# Side-chain swaps in a minibinder against an Hsp90 activator homologue

The target is Activator of Hsp90 ATPase homologue 1/2-like C-terminal domain-containing protein.

Target sequence: MEAKNEGKPVVKEVVLNAPIVKVWKAITNKNDMKQWYFDLEDFRPEVGFEFQFYGGNDEKKYLHLCQIKELIPARKLAYSWRYDGYPGNSLVSFELFPEGQKTRLRLTHEGLESFGTNHPDLAKANFVEGWNTIIGESIKKFVE

Starting binder: EEPPYDIMTPAEKREYARLARIALYFYELAEDLRDRPRDSRRAFRRHEVAYGAMSALWRRVAARQ

The two are predicted to dock like this:
Amino acid sequence: MEAKNEGKPVVKEVVLNAPIVKVWKAITNKNDMKQWYFDLEDFRPEVGFEFQFYGGNDEKKYLHLCQIKELIPARKLAYSWRYDGYPGNSLVSFELFPEGQKTRLRLTHEGLESFGTNHPDLAKANFVEGWNTIIGESIKKFVE
Amino acid sequence: EEPPYDIMTPAEKREYARLARIALYFYELAEDLRDRPRDSRRAFRRHEVAYGAMSALWRRVAARQ
Repeated sequence: MEAKNEGKPVVKEVVLNAPIVKVWKAITNKNDMKQWYFDLEDFRPEVGFEFQFYGGNDEKKYLHLCQIKELIPARKLAYSWRYDGYPGNSLVSFELFPEGQKTRLRLTHEGLESFGTNHPDLAKANFVEGWNTIIGESIKKFVE
Repeated sequence: EEPPYDIMTPAEKREYARLARIALYFYELAEDLRDRPRDSRRAFRRHEVAYGAMSALWRRVAARQ
């Protein structure tokens, strides 16, 4: 049933050849994130902190509005994720698991169906492609 | 089976978080001291001690599953 897949989160996992505290710094330090993720103007790793950043394609940039919902040092960072001027809200979670001298990073993005179908740039498939690049390539090149 | 963090006692979670803060602090200090190699290596050794303790705690918890 095709409709049931629309509510399923995007999940992307990668094993990084880096210690867990380095990966944790990479996802919580704005100067690090500028190099592999997005240019955040301000970021403090504390629950309730609101931050924003622009991201998008060559034709249009979208203002992301986020609020940290959960933070467990060296284990989990989760924040809401919505777009200024657009309906809906979603949740992005980063989870870290040590594997010997390496780190397993799991990205989960849920609630994407809340963005509706009126805006093709906000379709789930674009998020799948984006996370494949960001998590599968960009952070790996940065921390290894 | 469950990731070890999820079966840690509250005391174990507090210790893990404490060690993570220490490990990160010394990791960043070592990077900040990159132009003073002896001081940077000393900071990194402190990072390694804290990180080793984190890993040991994780392994002890995993072993009781």

However plausible they look, all structures and binding effects here are computed, not measured.

## 1. A20Q/E28Y

A20Q/E28Y is predicted to be strongly deleterious, so the starting binder remains the working design. In its first helix, A20 grazes target V21 and A74, while E28 rests on target K25. The variant cannot be placed reliably. Glutamine may crowd a tight spot, or losing an acid beside lysine may hurt; the pair doesn't separate these possibilities.

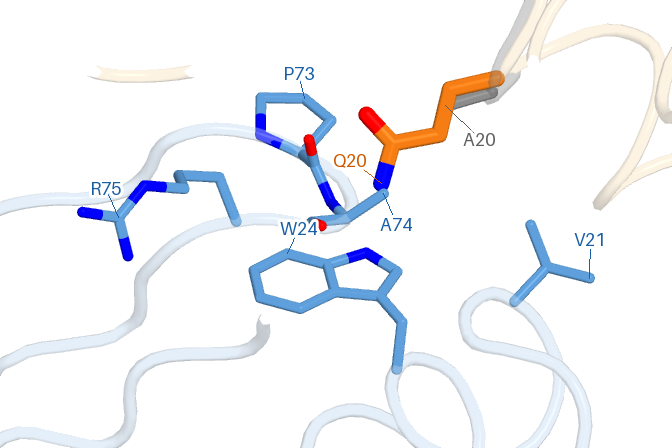
A20Q laid onto the earlier pose near target V21, W24 and A74, with the old side chain gray, the new orange and target residues blue. In every panel, a dashed line is a polar contact in that particular model; only those that persist from model to model count as bonds in the text.

## 2. I7L

The swap I7L is predicted to be neutral and is set aside. Neither side chain at this loop position touches the target steadily. Binder E28 gains a salt bridge to target K25, without evident benefit.

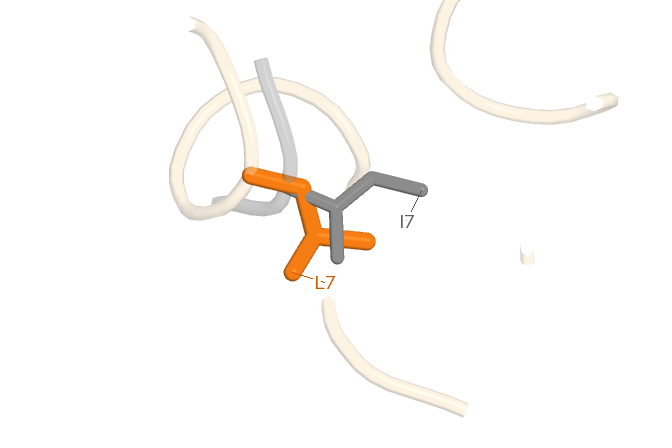
I7L, with no target residue near enough to draw.

## 3. Y16W

With Y16W, the modelled interface improves greatly. The first-helix tyrosine only brushes target I20, A74 and P98, whereas tryptophan packs against them and hydrogen-bonds to the backbone of target P73. The larger indole probably fills a nonpolar hollow while satisfying its ring NH. Binder W58 also reaches target R75, and binder Y51 moves its hydrogen bond from the target backbone at I20 to G100. This becomes the working design.

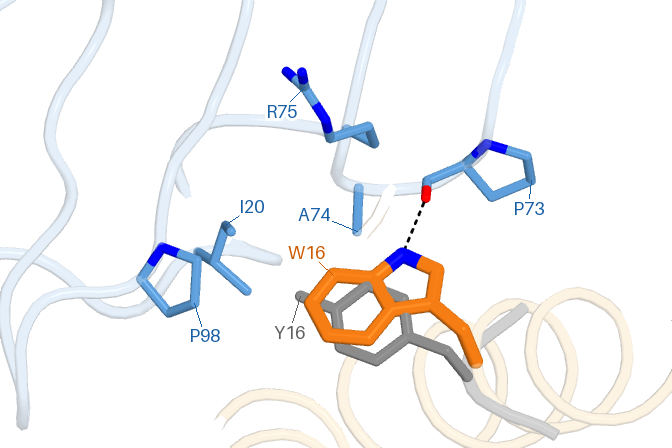
Y16W among target I20, P73, A74 and P98.

## 4. W58L

The modelled interface deteriorates with W58L, so tryptophan stays. From the second helix, W58 spans target R75, F97 and P98; leucine reaches only P98, and binder P3 loses target F97 as well. A broad aromatic face seems better suited to bridging arginine and neighbouring rings.

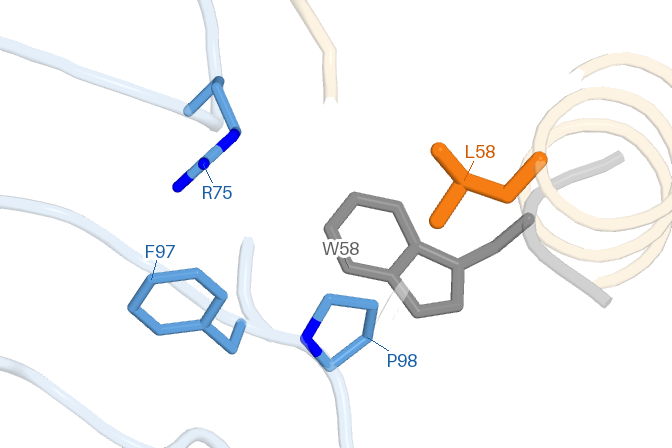
W58L beside target R75, F97 and P98.

## 5. A20L/Y51F

Together, A20L/Y51F are predicted to be deleterious, and both are dropped. Leucine presses against target V21, W24, P73 and A74, where alanine made little contact. Phenylalanine, lacking a hydroxyl, gives up the bond to target G100 and settles on P19 and V21. Binder W16 meanwhile loses target P98, so the added packing may come at the expense of a better fit nearby.

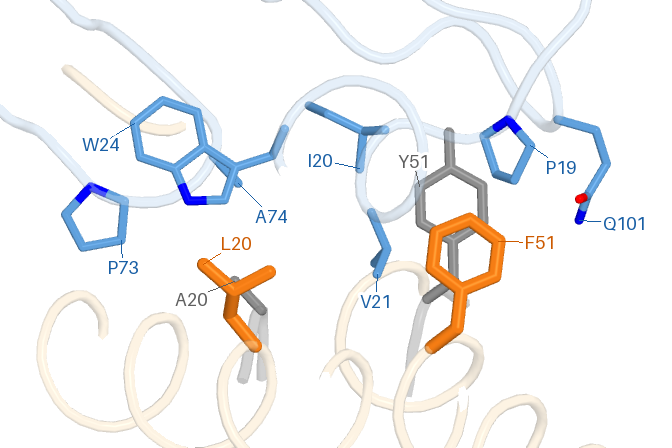
A20L/Y51F with target P19, V21, W24, P73 and A74.

## 6. W16I/W58M

Under W16I/W58M the modelled interface deteriorates, and the working design stands. Isoleucine touches only target P73, without the indole's hydrogen bond, and methionine retains only target R75. The binder shifts, and new contacts elsewhere apparently cannot replace the two large rings.

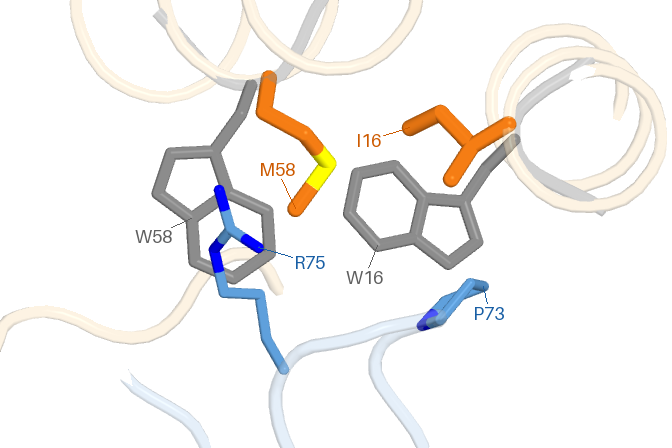
W16I/W58M near target P73 and R75, with the old binder laid onto the new pose.

## 7. M54W

M54W is predicted to be severely deleterious and is discarded. Methionine, on the second helix, lightly touches target I20 and A74; with tryptophan, no dependable pose emerges. Light contact need not mean spare room, and a rigid indole probably cannot fit where a flexible chain does.

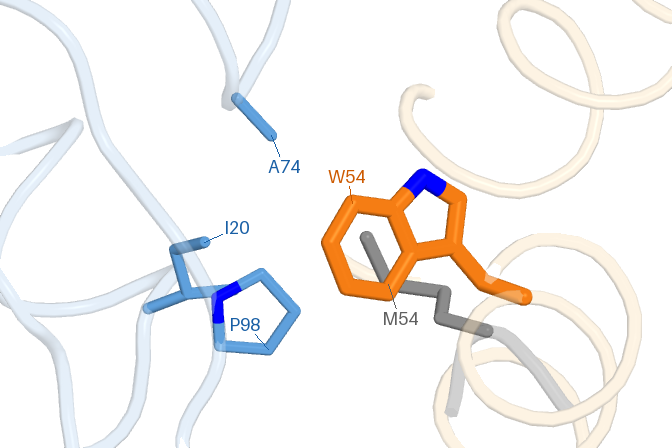
M54W near target I20, A74 and P98.

## 8. Y51Q

Y51Q is predicted to be beneficial and joins the working design. Tyrosine lay against target I20 and Q101 and bonded to the G100 backbone; glutamine simply rests on target P19. Binder S55 now takes over bonding to G100, and binder M54 packs against target I20. Removing the ring may let the second helix seat more comfortably.

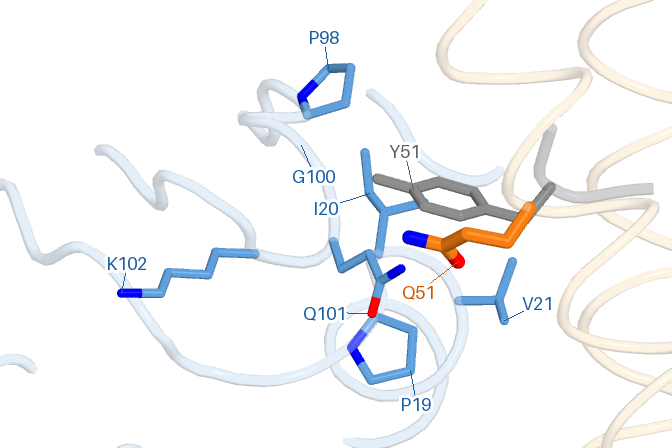
Y51Q among target P19, I20, G100 and Q101.

## 9. W16M/Q51F

The pair W16M/Q51F is predicted to be deleterious and is not kept. Methionine meets only target P73, giving up tryptophan's wider packing and hydrogen bond. Phenylalanine trades target P19 for I20 and P98, and the pose moves. Either swap could be responsible, though the result agrees with the earlier case for an indole at binder position 16.

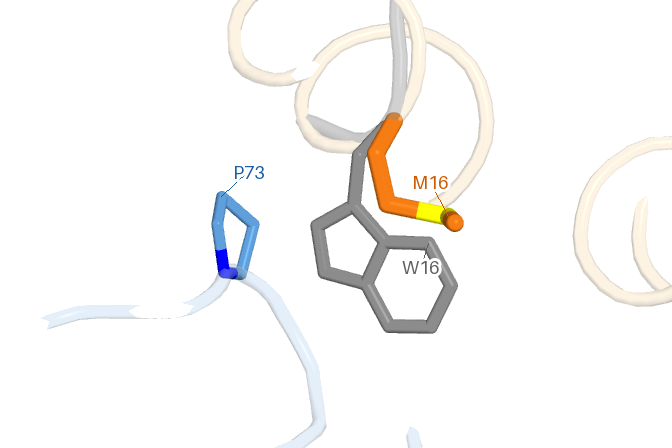
W16M beside target P73, with the old binder superposed on the new pose.

## 10. E2R

E2R leaves the modelled interface essentially unchanged, and glutamate stays. Neither residue holds a target contact from this terminal loop, which probably explains why reversing the charge matters so little.

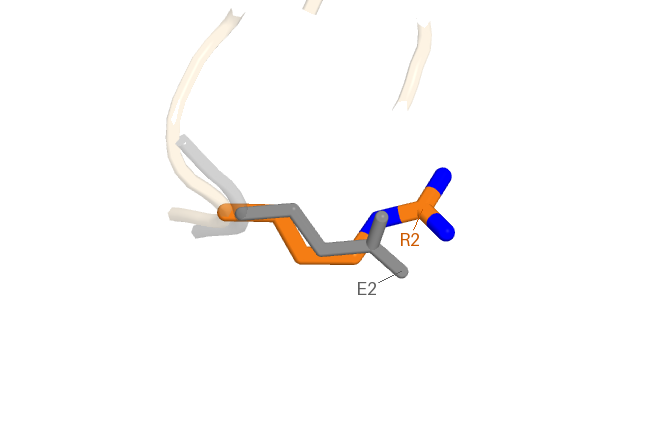
E2R, with no target residue within drawing range.

## 11. Y27F/Q51D

The modelled interface improves with Y27F/Q51D, and both swaps are carried forward. Phenylalanine, on the first helix, still lies against target K22 but loses tyrosine's hydrogen bond to it and the packing on target P19. Aspartate only skims target P19 and I20. These thinner contacts don't explain the gain, and neither swap can be credited alone.

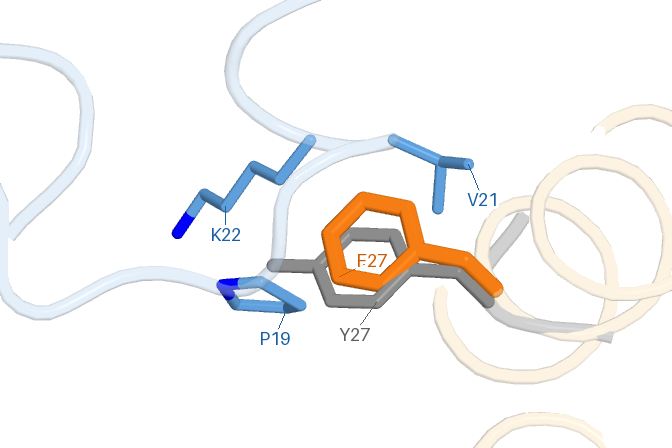
Y27F beside target P19, V21 and K22.

## 12. Y5H/D51N

For Y5H/D51N the predicted effect is deleterious, so neither is adopted. Binder Y5 lay across target I72 and R75, whereas histidine finds no lasting contact. Binder P3 also leaves target F97 as the pose shifts. Asparagine gains a hydrogen bond to the target G100 backbone, but loosening the binder's loop plausibly costs more.

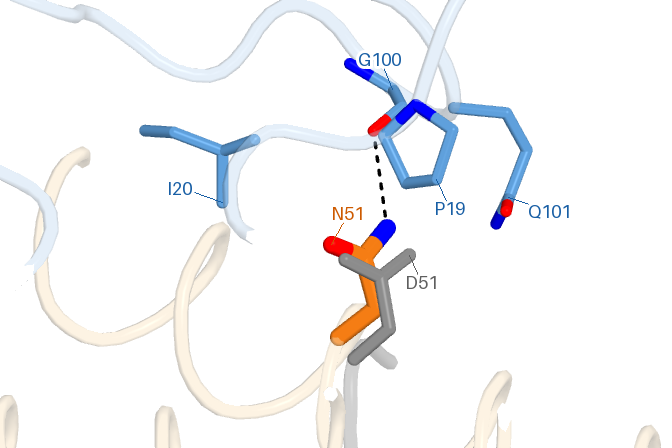
D51N near target P19, I20, G100 and Q101.

## 13. E31Y

E31Y is predicted to be neutral and is left out. In the working design, glutamate scarcely reaches target K25, and tyrosine makes no steady contact. This part of the first helix appears peripheral.

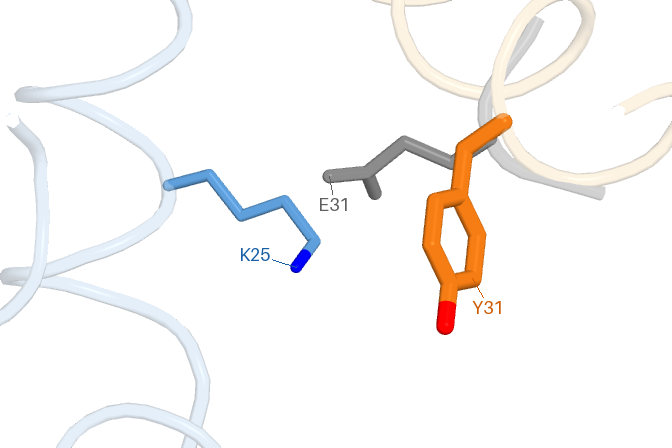
E31Y with target K25.

## 14. A23P/F27R

With A23P/F27R, the modelled interface deteriorates sharply, and the pair is rejected. Proline loses alanine's packing against target V21 and, having no backbone NH, may distort the first helix. Arginine touches target P19 and K22 but brings a positive charge close to that lysine. Both are credible liabilities, and their shares are unresolved.

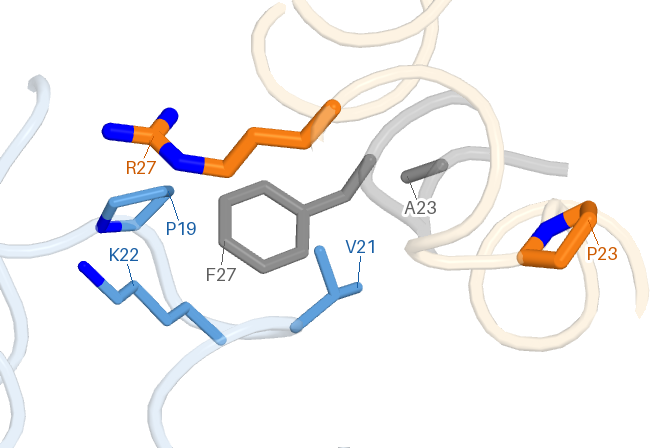
A23P/F27R opposite target P19, V21 and K22.

## 15. E28G/S55N

The combination E28G/S55N is predicted to be neutral, leaving the working design as it is. Glycine forfeits the contact with target K25. Asparagine packs against target G100 and bonds to its backbone, where serine's touch had become slight. The effects may cancel, or both may be small.

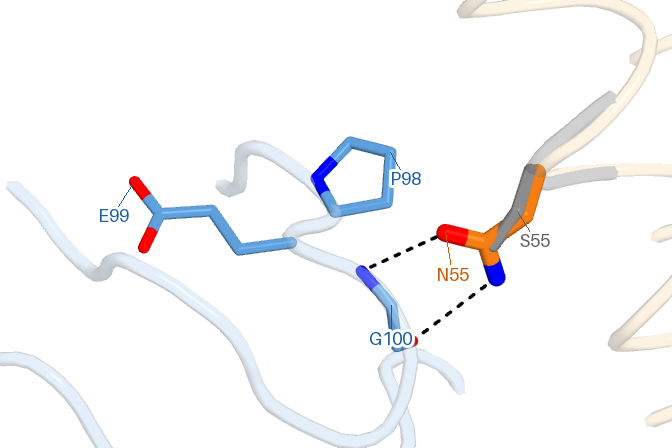
S55N beside target P98, E99 and G100.

## 16. A20L

On its own, A20L is predicted to be strongly deleterious, so alanine stays. Leucine replaces glancing contacts at target V21 and A74 with packing on W24, P73 and A74, while binder M54 loses target I20. The extra bulk may act as a wedge, a reading that also fits steps 1 and 5.

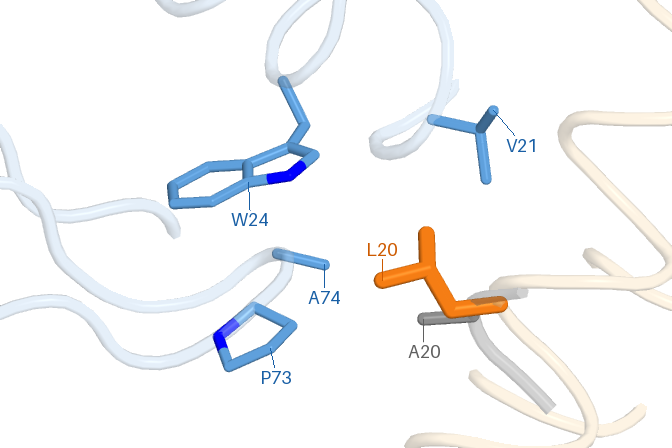
A20L among target V21, W24, P73 and A74.

## 17. M54L/S55Y

The modelled interface holds level with M54L/S55Y, which is not taken forward. Leucine has less purchase on target I20 than methionine did. Tyrosine extends along target P98, E99 and G100 and bonds to the G100 backbone. Binder position 55 appears to have room for a ring, though this pairing gains nothing overall.

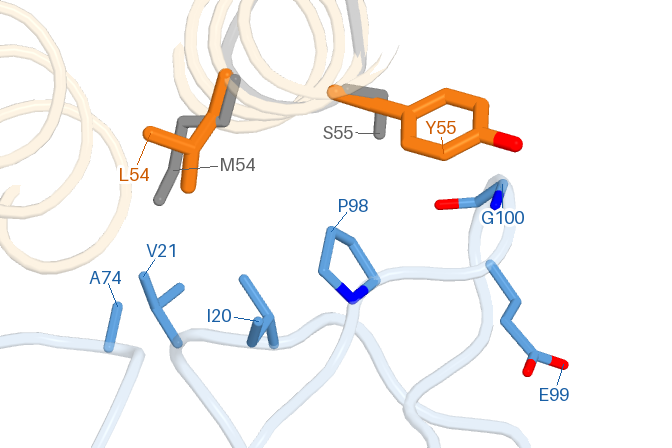
M54L/S55Y with target I20, P98, E99 and G100.

## What the target wants from a binder

The best design overall comes from step 11. It carries Y16W/Y27F/Y51D relative to the start, and its interface is confidently modelled and predicted to be far better.

Final binder: EEPPYDIMTPAEKREWARLARIALYFFELAEDLRDRPRDSRRAFRRHEVADGAMSALWRRVAARQ

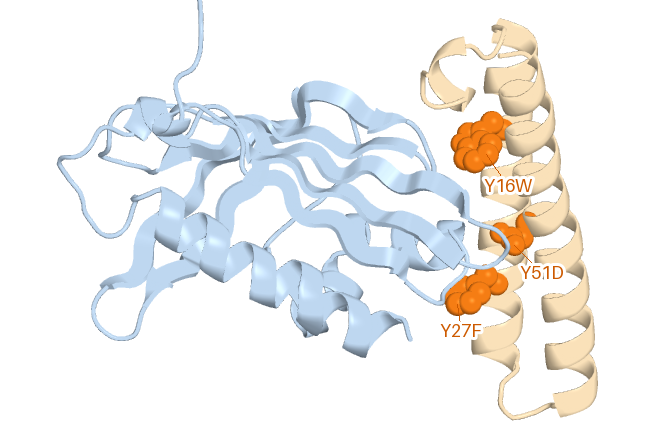
The final complex, with the target pale blue, the binder pale orange and side chains differing from the start as orange spheres.

The predictions favor two binder tryptophans: W16, covering target I20, A74 and P98 and bonding to the P73 backbone, and W58, spanning target R75, F97 and P98. Around them, binder P3 and Y5 hold the loop against target F97, I72 and R75, while binder A23, L24 and F27 offer nonpolar surfaces to target V21, K22 and K25.

Elsewhere on the binder they favor restraint: alanine at 20, and methionine or perhaps leucine at 54. At 51, glutamine is preferred to tyrosine, and aspartate does well alongside F27. Binder positions 2, 7 and 31 tolerate the swaps tried, as do 28 and 55 within their pairs.

The models argue against shrinking either tryptophan or adding bulk at 20 or 54. Less certainly, since the evidence comes from paired swaps, they disfavor histidine at 5, proline at 23 and a positive charge facing target K22.